Q: The target is an S-adenosylmethionine-dependent methyltransferase from Staphylococcus, and the binder is a nanobody.

Target sequence: MEESVFQHIAHRYDNDPQIHLTGKIAGEMEARMSIPHRLLDYGCGTGLVGLRFADEADHIIFADAENEMLKIVQQKIKDLDLKHAETLHLNVVEDTLPTIQVDTIIMSLVMLHVPDTQTLLKQLFKLLEPGGQILIADFNHNENVSHPLIHSGFTQEEVKAQLEEAGFTDPAIHTFYQGEKIFMNQDASLFLAKANKS

Starting nanobody: EVQLVESGGGVVQPGGSLRLSCAASGFFFSIFILYWYRQAAGIERELIAAISGQGRTYYVDSVKGRFTISRDNSENTMYLQMNSLRAEDTGLYYCATVAEALVAFMDLYWGQGTLVTVSS

The predicted pose of the binder on its target:
Amino acid sequence: MEESVFQHIAHRYDNDPQIHLTGKIAGEMEARMSIPHRLLDYGCGTGLVGLRFADEADHIIFADAENEMLKIVQQKIKDLDLKHAETLHLNVVEDTLPTIQVDTIIMSLVMLHVPDTQTLLKQLFKLLEPGGQILIADFNHNENVSHPLIHSGFTQEEVKAQLEEAGFTDPAIHTFYQGEKIFMNQDASLFLAKANKS
Amino acid sequence: EVQLVESGGGVVQPGGSLRLSCAASGFFFSIFILYWYRQAAGIERELIAAISGQGRTYYVDSVKGRFTISRDNSENTMYLQMNSLRAEDTGLYYCATVAEALVAFMDLYWGQGTLVTVSS
């Protein structure tokens, strides 16, 4: 009874536009990603992006600051019988960092929600083992988007600079997707950034 | 079904106070940004306050220091405490949220509105 109501509400968030957008993100990440072993999906939401790597990674940690999102992911892990996946309640800006170490971090549409993106990247750098990689998908800066609590996207130059300041090396950033009304009812584009930890 | 129901509007004298409520259902309340908009006669709706799932707040300059937005995730209710009310605060007050899009902020869902009249 309660699970039926929860599942109905949860399906609202895995709608066709969300599945399409996350599919484009996961596809581009897969095309650029080095072989992952221990993968952190930071800010995983309902897991649509991170789950696309379930067969490729030896271990997946789905991290989010919202328990309701982690409940959805936990159910998906059970339904898919994934033995190598776990969830983690985590906000790297506000929490004491866990002692985990991963070789791959993915972060999809998270930076726009985080006021202090420089601290976010510095903290994620600490969770990455030497030789590891980070892949970030988010909105390019959009002059037509204005919101009091959300960044209006990012210039690729500032993302590159923040990655370098956080300690990442060899940042590579490109636009990979253009969509209609995907950012506050505005047409927008997404970048993928990839960088390493030496 | 996403539903938002405002209440607490009424008639008040300048300098008075009102507390608006927005009861919500049909979505995971705690994860979305919630908004208060107001609409004066003949004017488009304006955003006056917002609150994130983590409690970060925004206020338009004309209400800073007088209005306080809050949320009670256990009751699925958002509030707007309005103090030091002025004639220009008169209008129809709406709560709103996206409720459907987690990552890309699509169209807003709206309540029906509650009327606030500030008159001497």

How does this design sit on the target?

A: All structures and binding effects here are evaluated by computer, not measured. Numbering runs sequentially along each chain, with no antibody scheme.

In CDR1, Phe28, Ile31 and Phe32 cover a largely helical patch that includes the target's Ile9, Tyr13, Glu68 and Met69. The binder's Ile33, Tyr35, Leu47, Arg56 and Tyr58 meet a target loop running from His147 to Ile150. CDR3 reaches both regions and forms a backbone hydrogen bond from Ala104 to the target's Met184. This design is the first template, and any mutant that improves on the template replaces it.

Q: What does A50E do in CDR2?

A: Predicted affinity decreases sharply. Ala50 only grazes the target's Leu149, and the mutant cannot be placed reliably, so its contacts are unknown. A longer, charged side chain probably fits poorly beside that nonpolar residue.

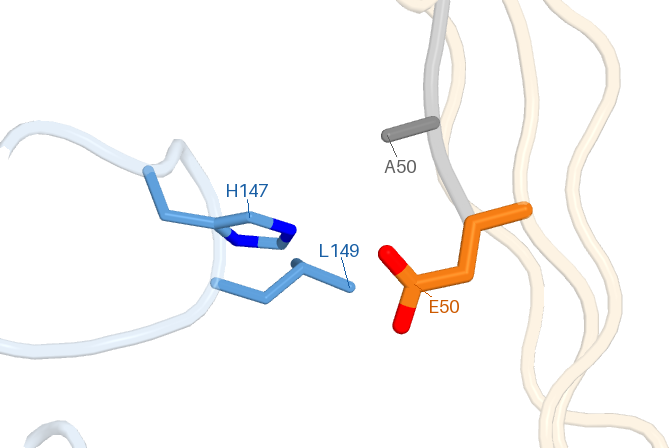
A50E near the target's His147 and Leu149, with the old side chain gray, the new one orange and target residues blue. The close-ups each come from a single predicted structure, whose polar contacts are dashed; some don't hold up in repeat predictions, and the text doesn't count them.

Q: And I31L, in CDR1?

A: This mutant is expected to be a stronger binder and becomes the template. Ile31 rests against the target's Glu66 and Met69; leucine keeps both and adds Tyr13 and Glu68, perhaps because it branches farther from the backbone. CDR3 also gains contacts with the target's Tyr13, Gln18 and His147, while Tyr58 loses the target's Leu149 and Phe105 loses its Met184 contact.

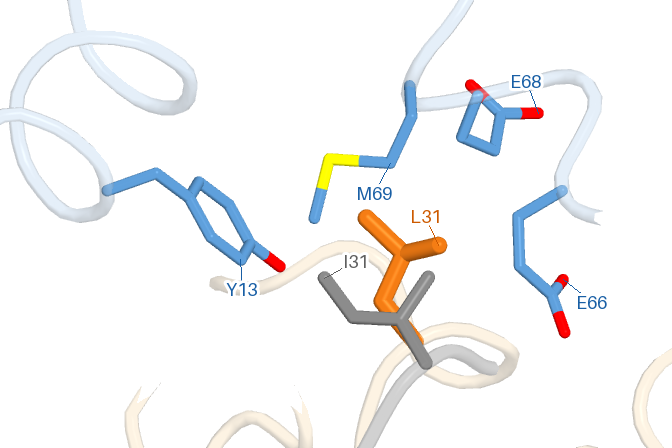
I31L with the target's Tyr13, Glu66, Glu68 and Met69.

Q: How does I51V compare?

A: Predicted affinity is essentially unchanged, and the template keeps Ile51. Either side chain at this CDR2 position hardly reaches the target's Leu149, so removing a methyl group seems to matter little.

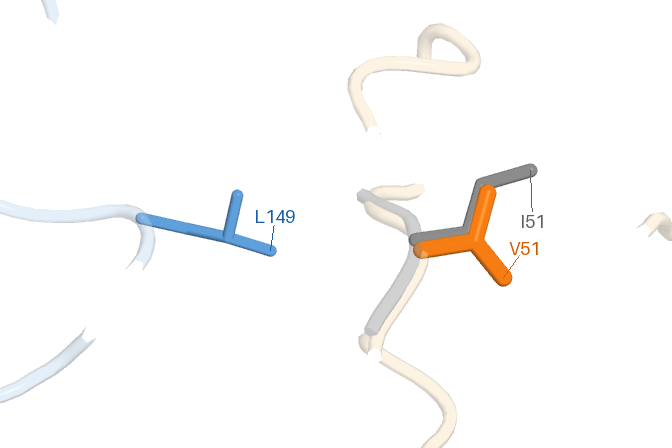
I51V beside the target's Leu149.

Q: What about R56Q?

A: Predicted affinity decreases. In CDR2, Arg56 lies against the target's Pro115 and Leu149 and hydrogen-bonds to the Leu149 backbone. Glutamine retains only the Leu149 packing, and the binder's Phe105 loses touch with the target's Ile182. Arginine's reach and hydrogen-bond donors appear to suit this spot.

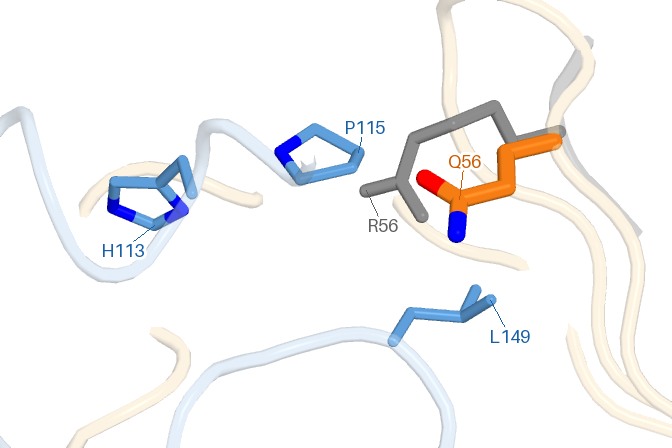
R56Q with the target's His113, Pro115 and Leu149.

Q: What happens with R56F+Y58L?

A: The pair is expected to give a much weaker binder, with no dependable placement on the target. Phenylalanine cannot make Arg56's hydrogen bond, and leucine removes the Tyr58 ring that rests on the target's Pro148. Either loss could contribute, but their effects cannot be separated.

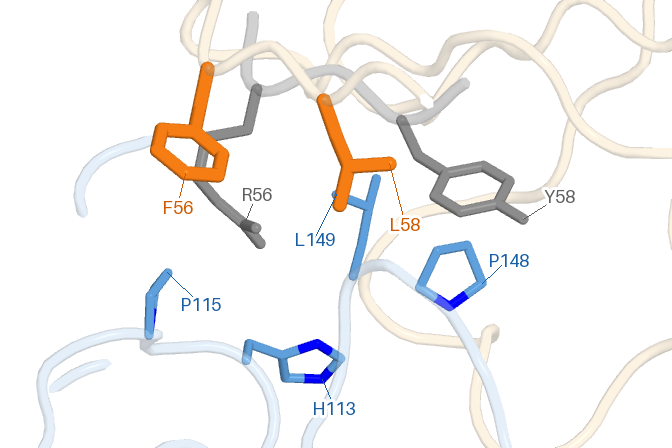
R56F+Y58L with the target's His113, Pro115, Pro148 and Leu149.

Q: In CDR3, what does V103H do?

A: There is a large decrease in predicted affinity. In the template, Val103 nestles among the target's His147, Ile150 and Met184, whereas the mutant's position is uncertain. A bigger, more polar ring is probably hard to accommodate in that mostly nonpolar space.

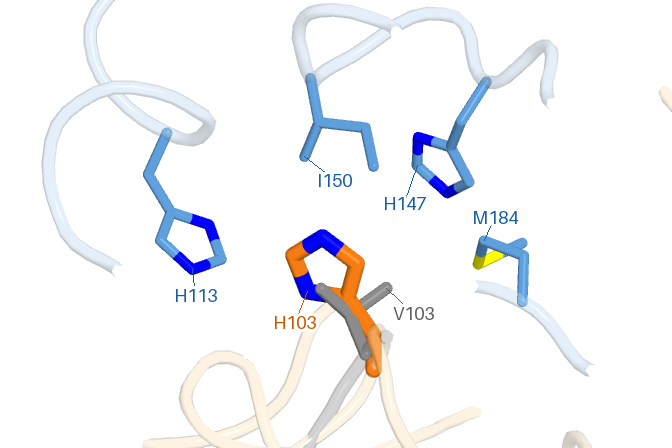
V103H among the target's His113, His147, Ile150 and Met184.

Q: How does F28P+A104P fare?

A: It is expected to be a weaker binder. Phe28 touches the target's Phe6, Ile9, Tyr13, Glu68 and Ile72, of which proline keeps only Ile9 and Glu68. Pro104 is modelled with alanine's contacts, the target's Phe139 and Phe183 and the backbone bond to Met184, while Ile33 gains the target's Leu149. Reduced CDR1 packing or proline's backbone constraints could be responsible, but neither swap is isolated.

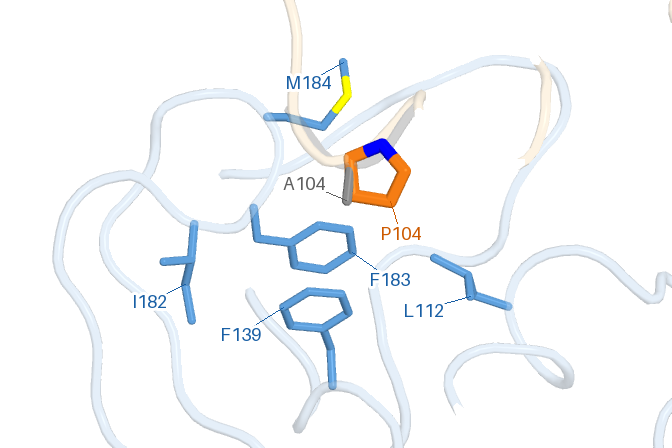
A104P with the target's Phe139, Phe183, Met184 and their neighbours.

Q: And Y58H+V103M?

A: Predicted affinity decreases steeply, and no trustworthy bound arrangement emerges. The swaps alter both the ring on the target's Pro148 and the valine beside its His147, Ile150 and Met184. Methionine may be too long for that space, though this mutant alone cannot show it.

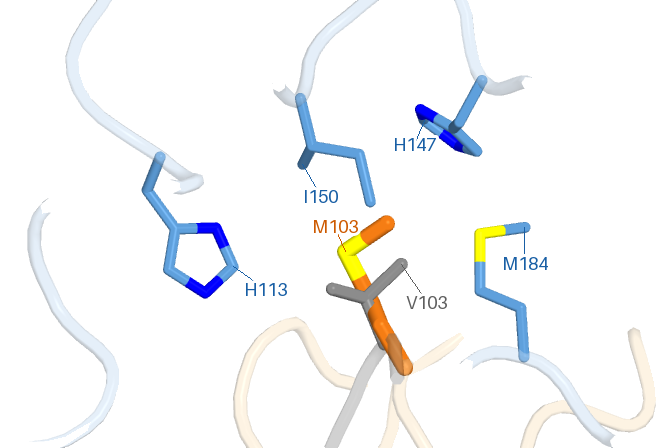
V103M among the target's His113, His147, Ile150 and Met184.

Q: What about T57I+Y58H?

A: Predicted affinity stays about level, so the template stands. Residue 57 only brushes the target's Leu149 in either form, and His58 rests on the target's Pro148 as tyrosine does. Since histidine is tolerated here, V103M is the likelier cause of the previous decrease.

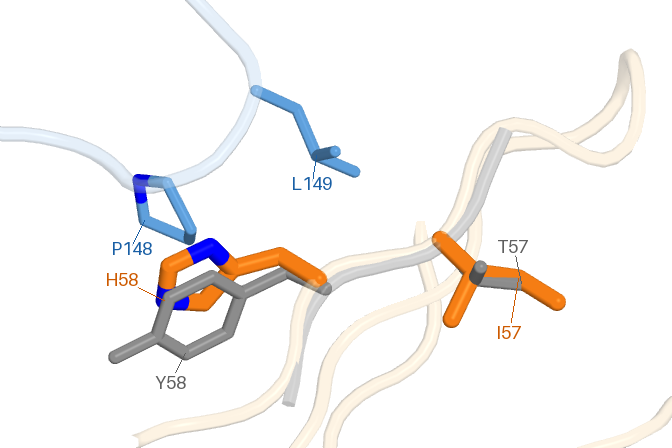
T57I+Y58H beside the target's Pro148 and Leu149.

Q: What does A104I do?

A: Predicted affinity increases, and this swap joins I31L in the template. Like alanine, Ile104 contacts the target's Phe139 and Phe183 and keeps the backbone bond to Met184, although Phe105 loses the target's Ile182. No new partner explains the gain, but a larger aliphatic side chain may fill the space beside those aromatic rings more completely.

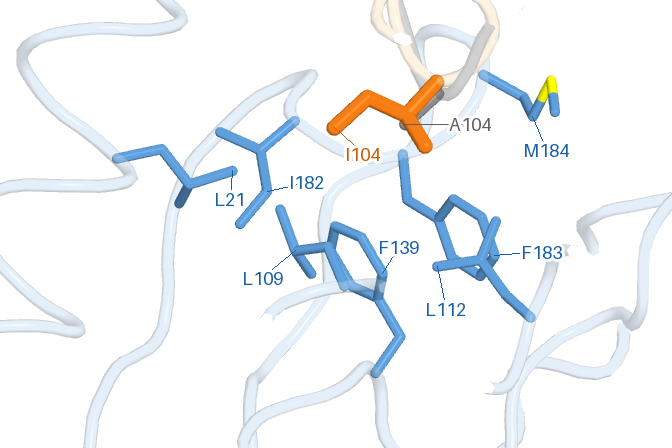
A104I with target residues including Leu21, Leu109, Phe139, Phe183 and Met184.

Q: How does D107E compare?

A: It is expected to bind about as well, and is not carried forward. Asp107 in CDR3 hydrogen-bonds to the target's Asn185 in the starting design, but has no consistent partner in this template. Glutamate keeps the charge and finds none either.

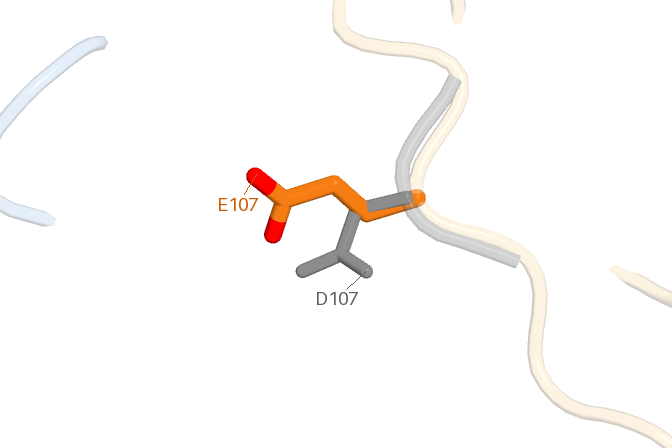
D107E, with no target residue close enough to be drawn.

Q: What happens with Y35R?

A: A far weaker binder is expected. Tyr35 in CDR1 both presses against the target's His147 and hydrogen-bonds to it, while the mutant cannot be positioned with confidence. Arginine can donate hydrogen bonds, but its flexible, charged chain is probably a poor substitute for the aromatic ring.

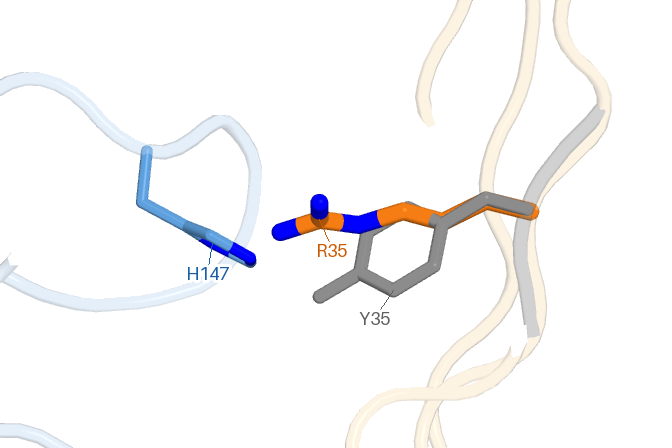
Y35R laid onto the template's pose, beside the target's His147.

Q: And A50M?

A: Predicted affinity decreases. Alanine skims the target's Pro148 and Leu149, whereas methionine packs against both and His147, and Ile33 gains the target's Leu149. However, the binder loses Leu47's contact with Pro148, Arg56's bond to the Leu149 backbone and Val103's contact with Ile150. Together with A50E, this suggests that bulk here disturbs the fit around the target loop.

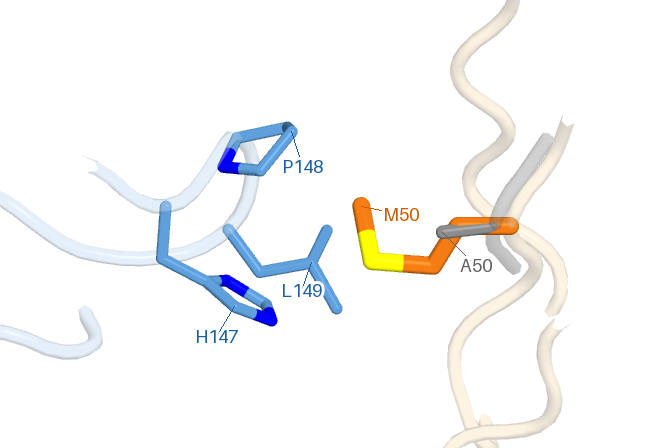
A50M with the target's His147, Pro148 and Leu149.

Q: What does F105V do?

A: This mutant is expected to be a weaker binder. In the current template, Phe105 in CDR3 lies on the target's helical Pro17 and Gln18. Valine has only glancing contact with the target's Arg12 and Asp16, while Ala99 loses the target's Tyr13 and Leu102 its contact with Gln18. The ring may help seat the rest of CDR3.

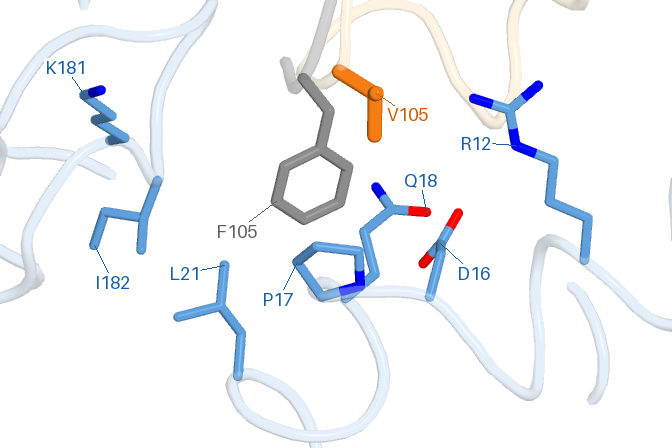
F105V with target residues including Arg12, Asp16, Pro17 and Gln18.

Q: How about I104F+F105Y?

A: Predicted affinity decreases here too. Phe104 keeps the target's Phe139 and reaches Leu21, but loses Phe183 and the backbone bond to Met184. Tyr105 gives up the target's Pro17 and Gln18 without finding a stable replacement, and Leu102 loses the target's Tyr13. The added bulk may displace CDR3, though neither swap can be singled out.

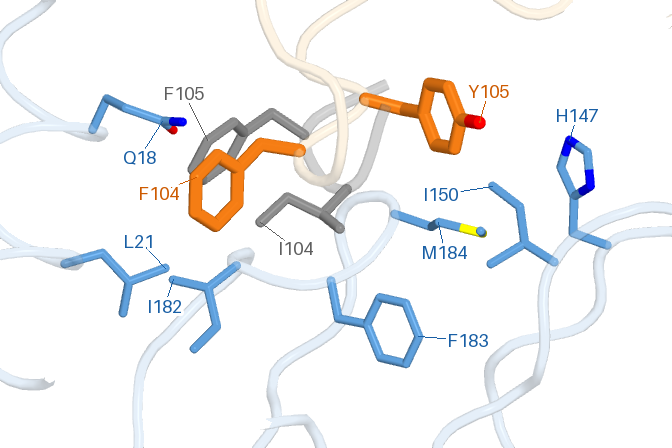
I104F+F105Y with target residues including Gln18, Leu21, Phe183 and Met184.

Q: What does F28I+S52N do?

A: Predicted affinity increases, making this mutant the template. In the preceding template, Phe28 packs against only the target's Ile9 and Glu68, and isoleucine does the same. Residue 52 in CDR2 scarcely meets the target's Leu149 as serine or asparagine. These local contacts do not explain the gain, and neither swap can take the credit alone. The effect may be indirect, since Ala101 gains a backbone hydrogen bond to the target's Gln18 and Leu102 now touches the target's Asn15.

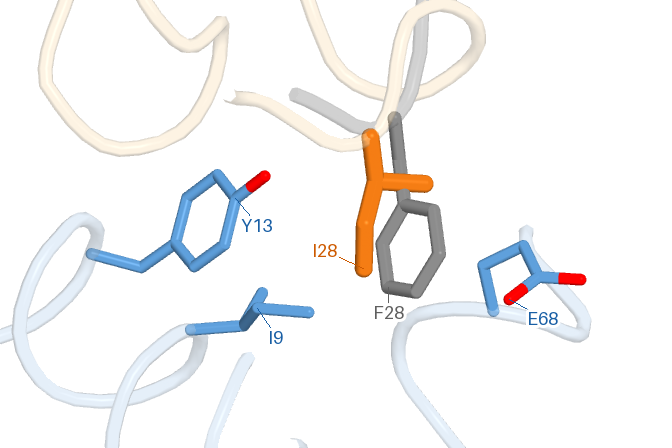
F28I with the target's Ile9, Tyr13 and Glu68.

Q: Which design ranks best overall?

A: The one carrying F28I+I31L+S52N+A104I. It is expected to be a much stronger binder than the start, and its interface is modelled with confidence.

Its sequence is: EVQLVESGGGVVQPGGSLRLSCAASGFIFSLFILYWYRQAAGIERELIAAINGQGRTYYVDSVKGRFTISRDNSENTMYLQMNSLRAEDTGLYYCATVAEALVIFMDLYWGQGTLVTVSS

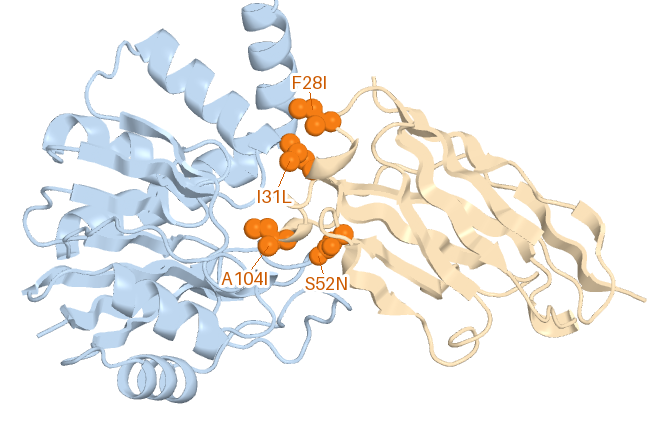
The whole final complex, with the target pale blue, the binder pale orange and side chains that differ from the start as orange spheres.

Q: What does this target want from a binder?

A: Against the target's patch around Ile9, Tyr13 and Met69, the predictions favor hydrophobic CDR1 side chains: Leu31, Phe32 and Ile28, the last supported only in combination with Asn52. Along the target's His147 to Ile150 loop, they favor Tyr35 for packing and hydrogen bonding, Arg56 to reach the backbone, and a ring at binder position 58, whether tyrosine or histidine. In CDR3, they favor compact Val103, aliphatic Ile104 against the target's Phe139 and Phe183 with its backbone bond to Met184 intact, and Phe105 on the target's Pro17 and Gln18.

Conservative swaps at binder positions 51 and 107 make little predicted difference. The predictions argue against larger side chains at 50 and 103, arginine at 35, glutamine at 56 and valine at 105, as well as the pairs F28P+A104P, R56F+Y58L and I104F+F105Y. Added bulk appears useful only where it leaves the neighbouring hydrogen bonds in place.